The target was a cyclophilin-like domain-containing protein from Pseudomonadota, possibly one domain of a longer chain. Its site combined an aromatic patch with acidic side chains and exposed backbone. The binder was a 115-residue nanobody, numbered sequentially along its chain rather than by an antibody scheme. All structures and binding effects here were model predictions, and experiments might show something different.

Target sequence: MKLLTAAAAITTCLLMSGNVMAQNIQIKVDGKAYAGGLNGNDAAKDFAAKLPLKLKFEDFGSTERISYLPKSLNLGSAPRSCDPQKGDITYYIPWGNLAVFVRDFRPSDNLVPLGKLSPEALKAIQESGSKDVEISLVK

Starting nanobody: EVQLVESGGGLVQAGESLRLSCAASGSIFDFRLIGWYRQPPGKQREGVAAIASNGDIKYAESVKGRFAISKANAKNTVYLQMNSLRPEDTAVYYCKVYLRGRDYWGQGTQVTVSS

Folding the sequences together gives this model.
Amino acid sequence: MKLLTAAAAITTCLLMSGNVMAQNIQIKVDGKAYAGGLNGNDAAKDFAAKLPLKLKFEDFGSTERISYLPKSLNLGSAPRSCDPQKGDITYYIPWGNLAVFVRDFRPSDNLVPLGKLSPEALKAIQESGSKDVEISLVK
Amino acid sequence: EVQLVESGGGLVQAGESLRLSCAASGSIFDFRLIGWYRQPPGKQREGVAAIASNGDIKYAESVKGRFAISKANAKNTVYLQMNSLRPEDTAVYYCKVYLRGRDYWGQGTQVTVSS
């Protein structure tokens, strides 16, 4: 049974026809690489243009891992709110930080969706303490 | 160049209030972020409340509605008002200032909430 061919074709056609383009990223912790992706909104594109970055994360409450960006993102037309889910990469406008959600959270203003981490990348960031996390584009 | 000293911790019963203070030596006026962090017994340190230079305030979900962060610029002091305290709030509480790309930490103050 070849479920991949039917599902992949449908998903690929929908993604290729939209105004939003996915950008693959790599998350590296302790020399090991993990997968993630950015959506195609203007803030995600600006974030991608600032890569590579070496960032340290910290816990904020029990729901998110945060890291301060050196420079604010240019948001353009990106949404200024979202309903975060586990594994989401987001940008909190007032503080200028990435917020990676380790569980679902309530709909939030001033929160810009940037993309999503693989489950393995999320676990690596959850367990990274204050170690450097390298984020880069995948070509 | 920035030193932070927390005070106001102690032993209280559940439902009571405490007010923590964080006095800074030197100016923190150009801070990017000032916050309160806590380290519960046997757990990692977590942010519970912070205020950005633009006045934006964020709370951890577990303390929202019970804790209030404020700053008094004339006194170079940051406060954390903690109401309706619970045993789960037991921790060493630290203040932190993030400015000029660096974190400055206080030594911490113990808060113990008995049932």

On the target, helical P94 and W95 lay alongside the strand residues F60, Y68 and Y92, with E58 and E64 supplying negative charge and loop residues F105 and R106 also within reach. The nanobody met this surface with all three CDRs and part of its framework. Each round mutated the best design so far, called the reference, and was compared with it.

Round 1 made K58→Y in CDR2. The lysine had lain against target F60, Y92 and W95 and formed a salt bridge with target E64. The variant ranked far worse, and no reliable binding pose emerged. Tyrosine might seem suited to aromatic neighbors, but it probably could not replace a flexible chain that both lined the rings and delivered a positive charge.

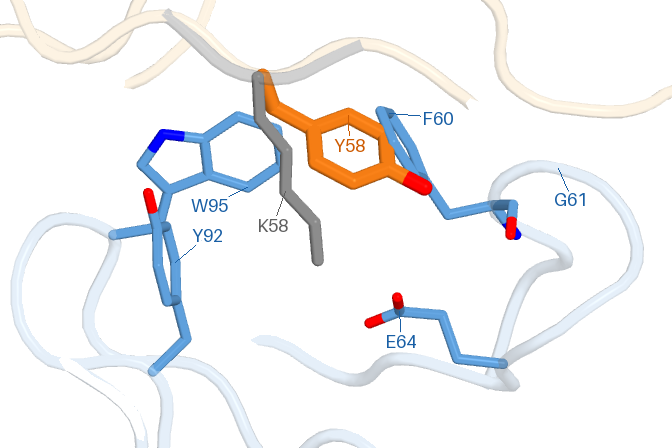
Binder K58→Y, overlaid on the reference pose near target F60, E64, Y92 and W95, with the old side chain gray, the new one orange and target residues blue. Only one of the repeated predictions is pictured each time, with dashes for its possible hydrogen bonds; the text follows the consensus of the predictions, so the two can differ.

Round 2 combined L33→M, D56→G and K96→D. In CDR1, L33 had rested on target Y68 and W95. In CDR2, D56 had hydrogen-bonded to target Y92 and W95 and touched P94 and W95. In CDR3, K96 had paired with target E58 and hydrogen-bonded to Y68. Together the mutations were predicted to diminish binding greatly, leaving the complex uncertain. Placing an acid beside target E58 was a plausible cause, though this round could not separate the three.

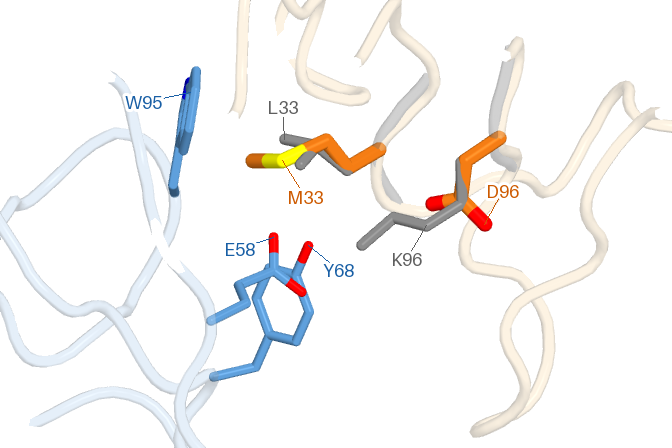
Binder L33→M and K96→D, overlaid on the reference pose with target E58, Y68 and W95.

Round 3 introduced R32→I, A52→L and Y59→V. R32, in CDR1, had hydrogen-bonded to the backbone of target L69, W95 and G96. In CDR2, A52 had only grazed target P94 and W95, and Y59 had grazed F60. This design scored far below the reference and could not be placed with confidence. Isoleucine's side chain cannot donate hydrogen bonds, although crowding by the larger residue at binder position 52 might also have mattered.

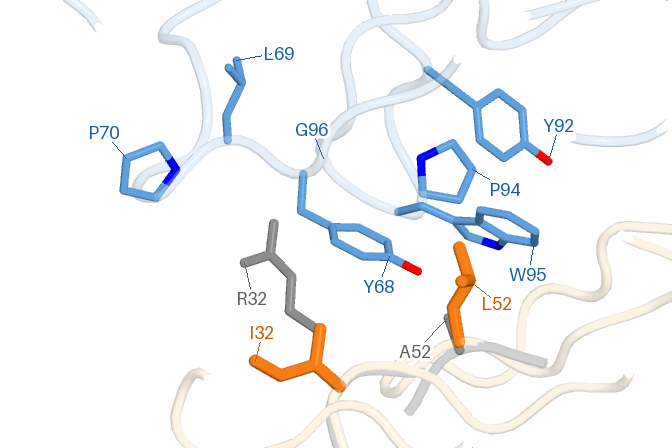
Binder R32→I and A52→L, overlaid on the reference pose near target L69, P94, W95 and G96.

In round 4 the mutations were L33→I, K58→L and Y98→L. L33 had contacted target Y68 and W95, K58 had linked the aromatic patch to target E64, and Y98 in CDR3 had leaned on target Y68. The combination underperformed badly in silico, with no dependable pose. As in round 1, binder position 58 had lost its charge, a likely but unisolated cause.

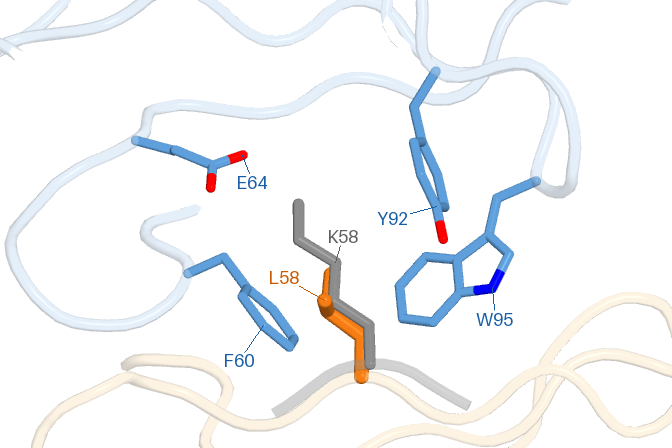
Binder K58→L with target F60, E64, Y92 and W95.

Round 5 brought together L33→T, D56→G and Y59→R, replacing the leucine on target Y68 and W95, the aspartate beside target Y92, P94 and W95, and the tyrosine brushing target F60. Predicted binding was much worse, and the model settled on no convincing arrangement. Threonine and glycine both offered less surface to target W95, which may have contributed, but no single mutation could be blamed.

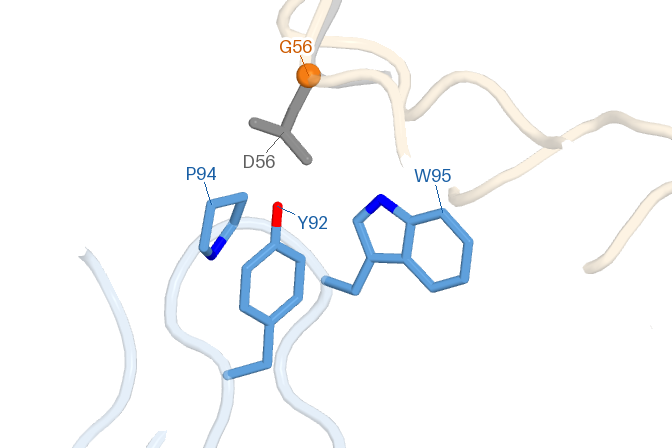
Binder D56→G with target Y92, P94 and W95.

Round 6 made D56→V alone, replacing the aspartate that hydrogen-bonded to target Y92 and W95 while resting on P94 and W95. The variant ranked better and became the reference. Valine still lay against target P94 and W95 and had a backbone hydrogen bond to W95, but the bond to Y92 was gone. A compact hydrocarbon probably suited these rings better than a carboxylate, which is costly to strip of water.

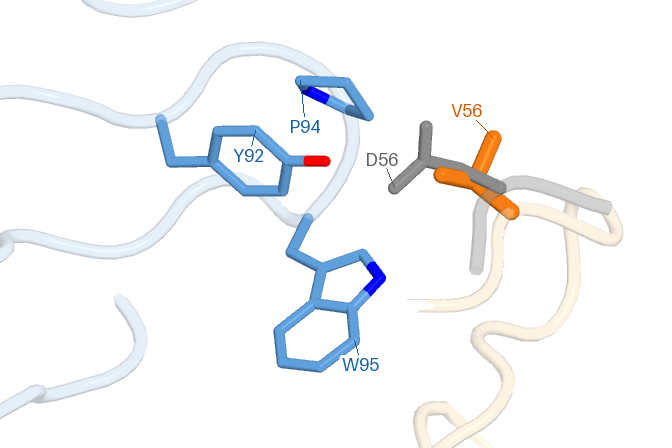
Binder D56→V with target Y92, P94 and W95.

Round 7 tried K58→R, at the lysine that lined target F60, Y92 and W95 and paired with E64. This was predicted to boost binding, and R58 was carried forward with V56. Arginine kept the same partners, so the contacts alone did not explain the gain. Its flat, charged guanidinium group may have fitted the aromatic faces better while still reaching the glutamate.

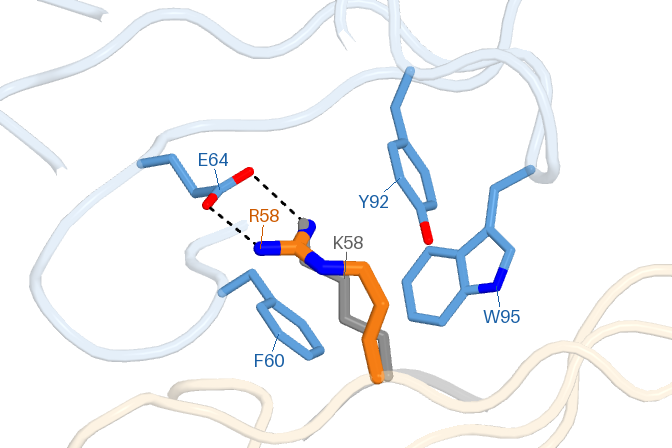
Binder K58→R with target F60, E64, Y92 and W95.

Round 8 combined L33→V, Y98→F and R100→N. L33 had touched target Y68 and W95, Y98 had touched Y68, and R100 in CDR3 had no persistent partner. The design scored below the reference. F98 stayed on target Y68 and N100 remained free, but V33 reached only Y68. Valine may have been too short for target W95, although the loss of the binder's Y98 hydroxyl could not be ruled out.

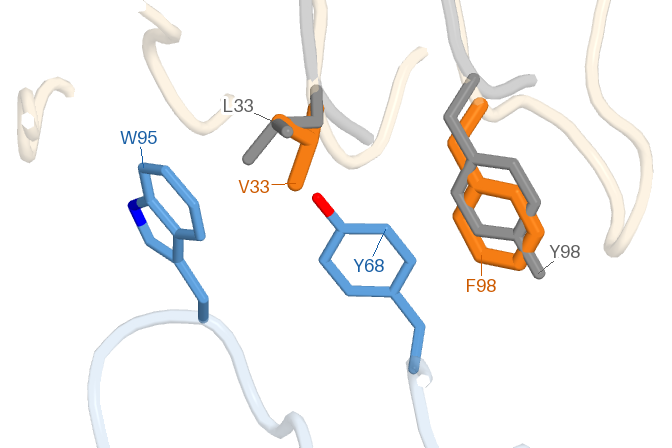
Binder L33→V and Y98→F with target Y68 and W95.

Round 9 made L33→I, R100→N and D103→N. Besides the leucine on target Y68 and W95 and the unengaged arginine, this replaced a CDR3 aspartate lying close to the like charge of target E58. The variant outperformed the reference in silico, and all three mutations were kept. I33 contacted both rings, N100 still had no steady partner, and N103 only brushed target E58. Relief of charge repulsion and a better fit of isoleucine were both plausible, and neither was isolated. The result also showed that I33, part of the round 4 design, could be accommodated.

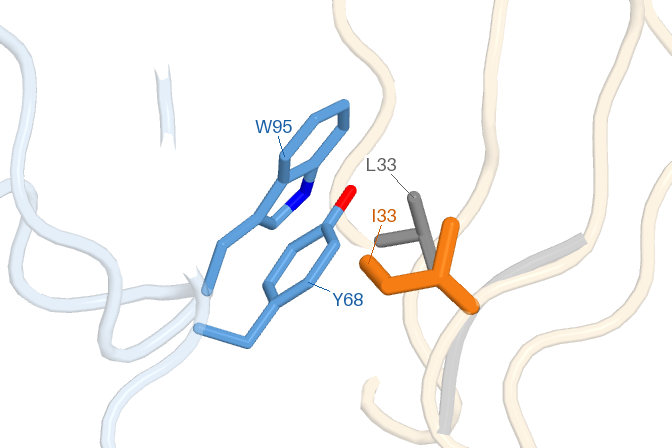
Binder L33→I with target Y68 and W95.

Round 10 tested R32→V, removing the arginine that bonded to the backbone of target L69, W95 and G96. It ranked far worse. Valine made no lasting contact, and the binder's framework residue E46 lost its contact with target G61. Arginine's reach and hydrogen-bond donors apparently helped seat the whole nanobody, which also fitted round 3.

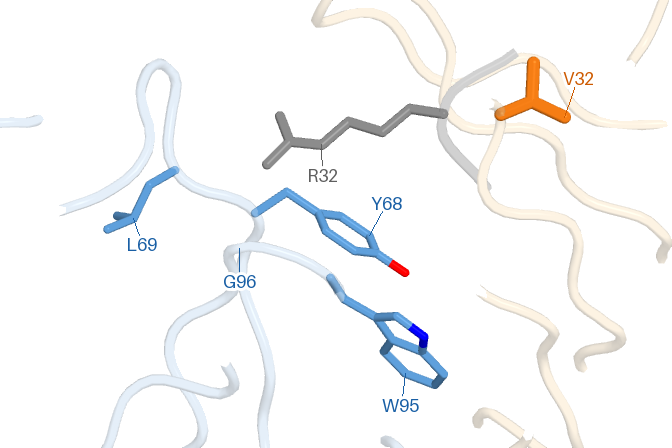
Binder R32→V with target Y68, L69, W95 and G96.

Round 11 made R58→S, where arginine had spanned target F60, Y92 and W95 and paired with E64. The variant was predicted to bind much worse. Serine still touched target F60 and W95 and hydrogen-bonded to Y92, but the salt bridge disappeared. With both a small polar residue and tyrosine faring poorly as single mutations, the position seemed to need a long, positive side chain.

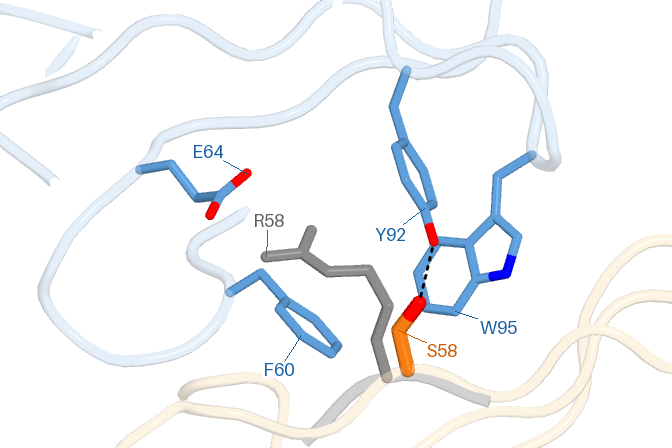
Binder R58→S with target F60, E64, Y92 and W95.

In round 12, I33→P replaced the isoleucine resting on target Y68 and W95. The design fell far below the reference in the ranking. Proline touched both rings, yet binder E46 came away from target G61 and binder A52 from target W95, which it had been lying against in the reference. Proline's constrained backbone may have reshaped CDR1 and shifted the fit elsewhere.

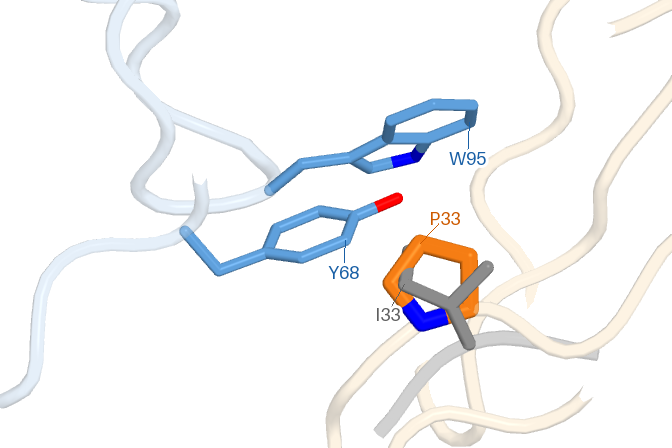
Binder I33→P with target Y68 and W95.

Round 13 combined I33→L, N54→Q and Y59→L. I33 had sat on target Y68 and W95, N54 in CDR2 had hydrogen-bonded to the backbone of target P94, and Y59 had skimmed F60. A large drop in binding was predicted. L33 kept both ring contacts, L59 still skimmed target F60, and binder K96 regained a hydrogen bond to target Y68, but Q54 only grazed P94. Since earlier references had carried L33, the lost backbone bond was a reasonable suspect, though the other mutations could have contributed.

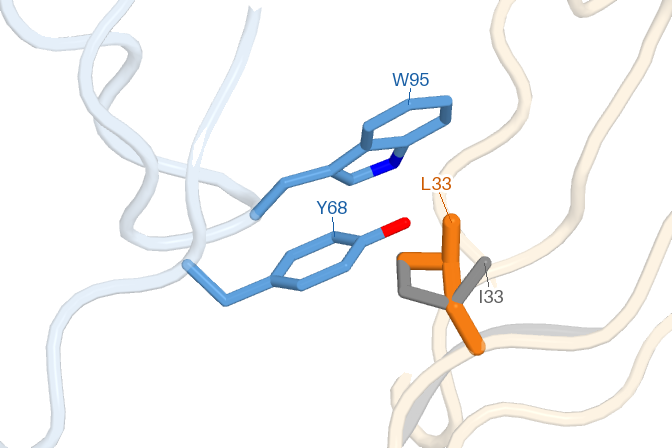
Binder I33→L with target Y68 and W95.

Round 14 tried K96→R, at the lysine paired with target E58. The variant ranked worse. Arginine preserved the salt bridge, so the contacts gave no clear reason. Its bulkier tip may have fitted less well here, in contrast to the same substitution at binder position 58.

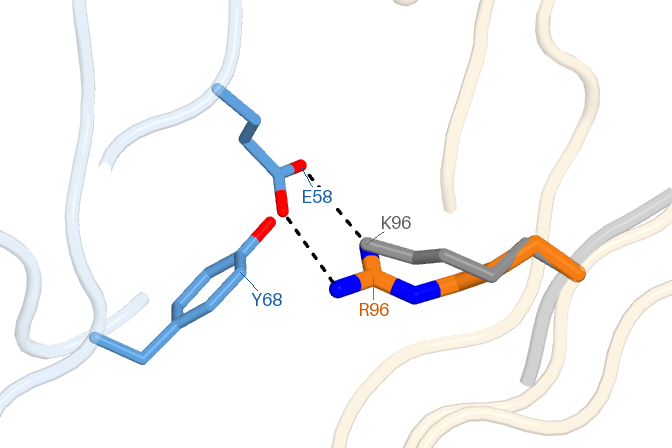
Binder K96→R with target E58 and Y68.

Round 15 made K96→D alone, at the same salt bridge with target E58. It underperformed by a wide margin in silico and gave no trustworthy pose. The charge reversal probably turned attraction into repulsion, and might by itself have accounted for round 2.

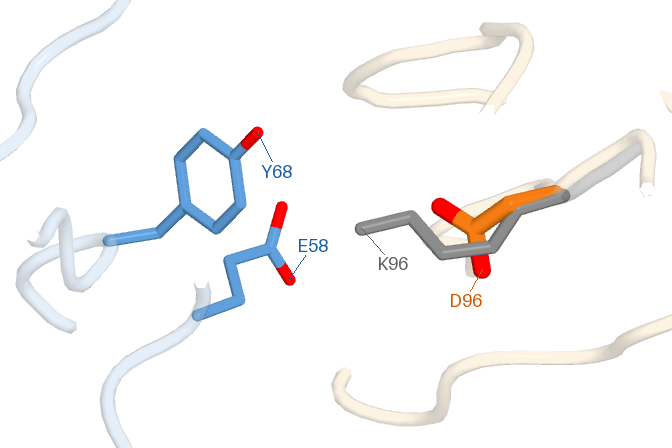
Binder K96→D, overlaid on the reference pose with target E58 and Y68.

Round 16 introduced R58→H, Y59→N and N103→K. R58 had joined the aromatic patch to target E64, while Y59 and N103 had made only glancing contact with target F60 and E58, respectively. The design scored far below the reference, and its placement was unresolved. Histidine is shorter than arginine and mostly neutral, so the pattern at binder position 58 offered a likely explanation, without clearing the other two mutations.

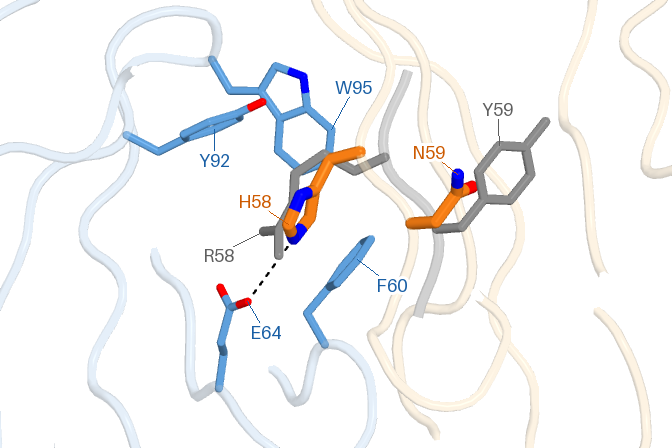
Binder R58→H and Y59→N with target F60, E64, Y92 and W95.

Round 17 made A52→G, removing a methyl group that rested on target W95. The variant ranked about level with the reference, which was retained. Glycine made only faint contact with target W95, and binder Y37 no longer lay against target E58. These contacts evidently added little, or their loss was offset in some way.

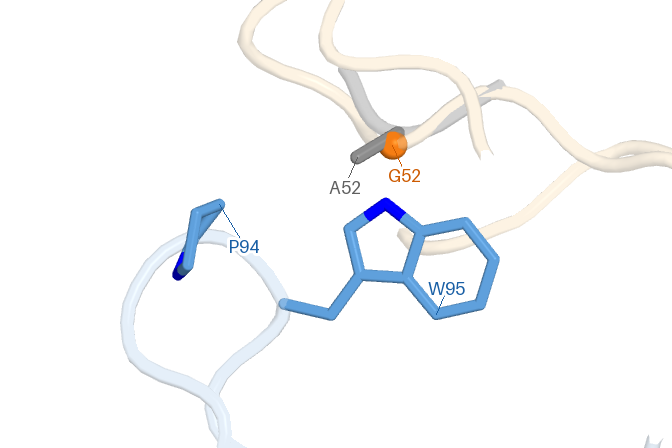
Binder A52→G with target P94 and W95.

The best design overall was the one from round 9, carrying L33→I, D56→V, K58→R, R100→N and D103→N. It ranked far better than the start and had a confidently predicted interface.

Final nanobody: EVQLVESGGGLVQAGESLRLSCAASGSIFDFRIIGWYRQPPGKQREGVAAIASNGVIRYAESVKGRFAISKANAKNTVYLQMNSLRPEDTAVYYCKVYLNGRNYWGQGTQVTVSS

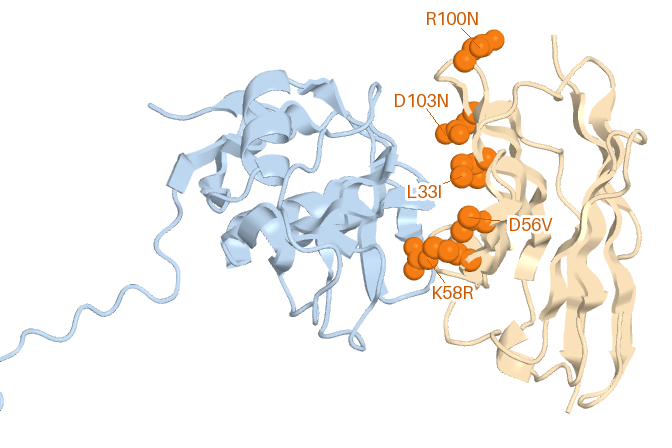
The final complex, with the target pale blue, the binder pale orange and side chains that differ from the start as orange spheres.

The predictions favored a binder that surrounded target W95 with nonpolar surface and met the nearby acids with positive charges. Binder position 58 wanted a long cation, arginine over lysine, to line target F60, Y92 and W95 and reach E64. Position 96 preferred lysine opposite target E58, and position 32 needed arginine's hydrogen bonds to the target backbone. Valine suited position 56, while the best design had isoleucine at 33 spanning target Y68 and W95. The support for N54, Y98 and a neutral residue at 103 came only from combined mutations, and position 52 accepted alanine or glycine.

The binder's framework contacts were never mutated, including Y37 with target E58, G47 with the target's D59 and G61 backbone, and E61 with target F105 and R106. Binder K64 also remained untested beside the like charge of target R106. The changes the predictions most clearly disfavored were an uncharged residue at binder position 58, an acid at 96, a short hydrophobic side chain at 32 and proline at 33.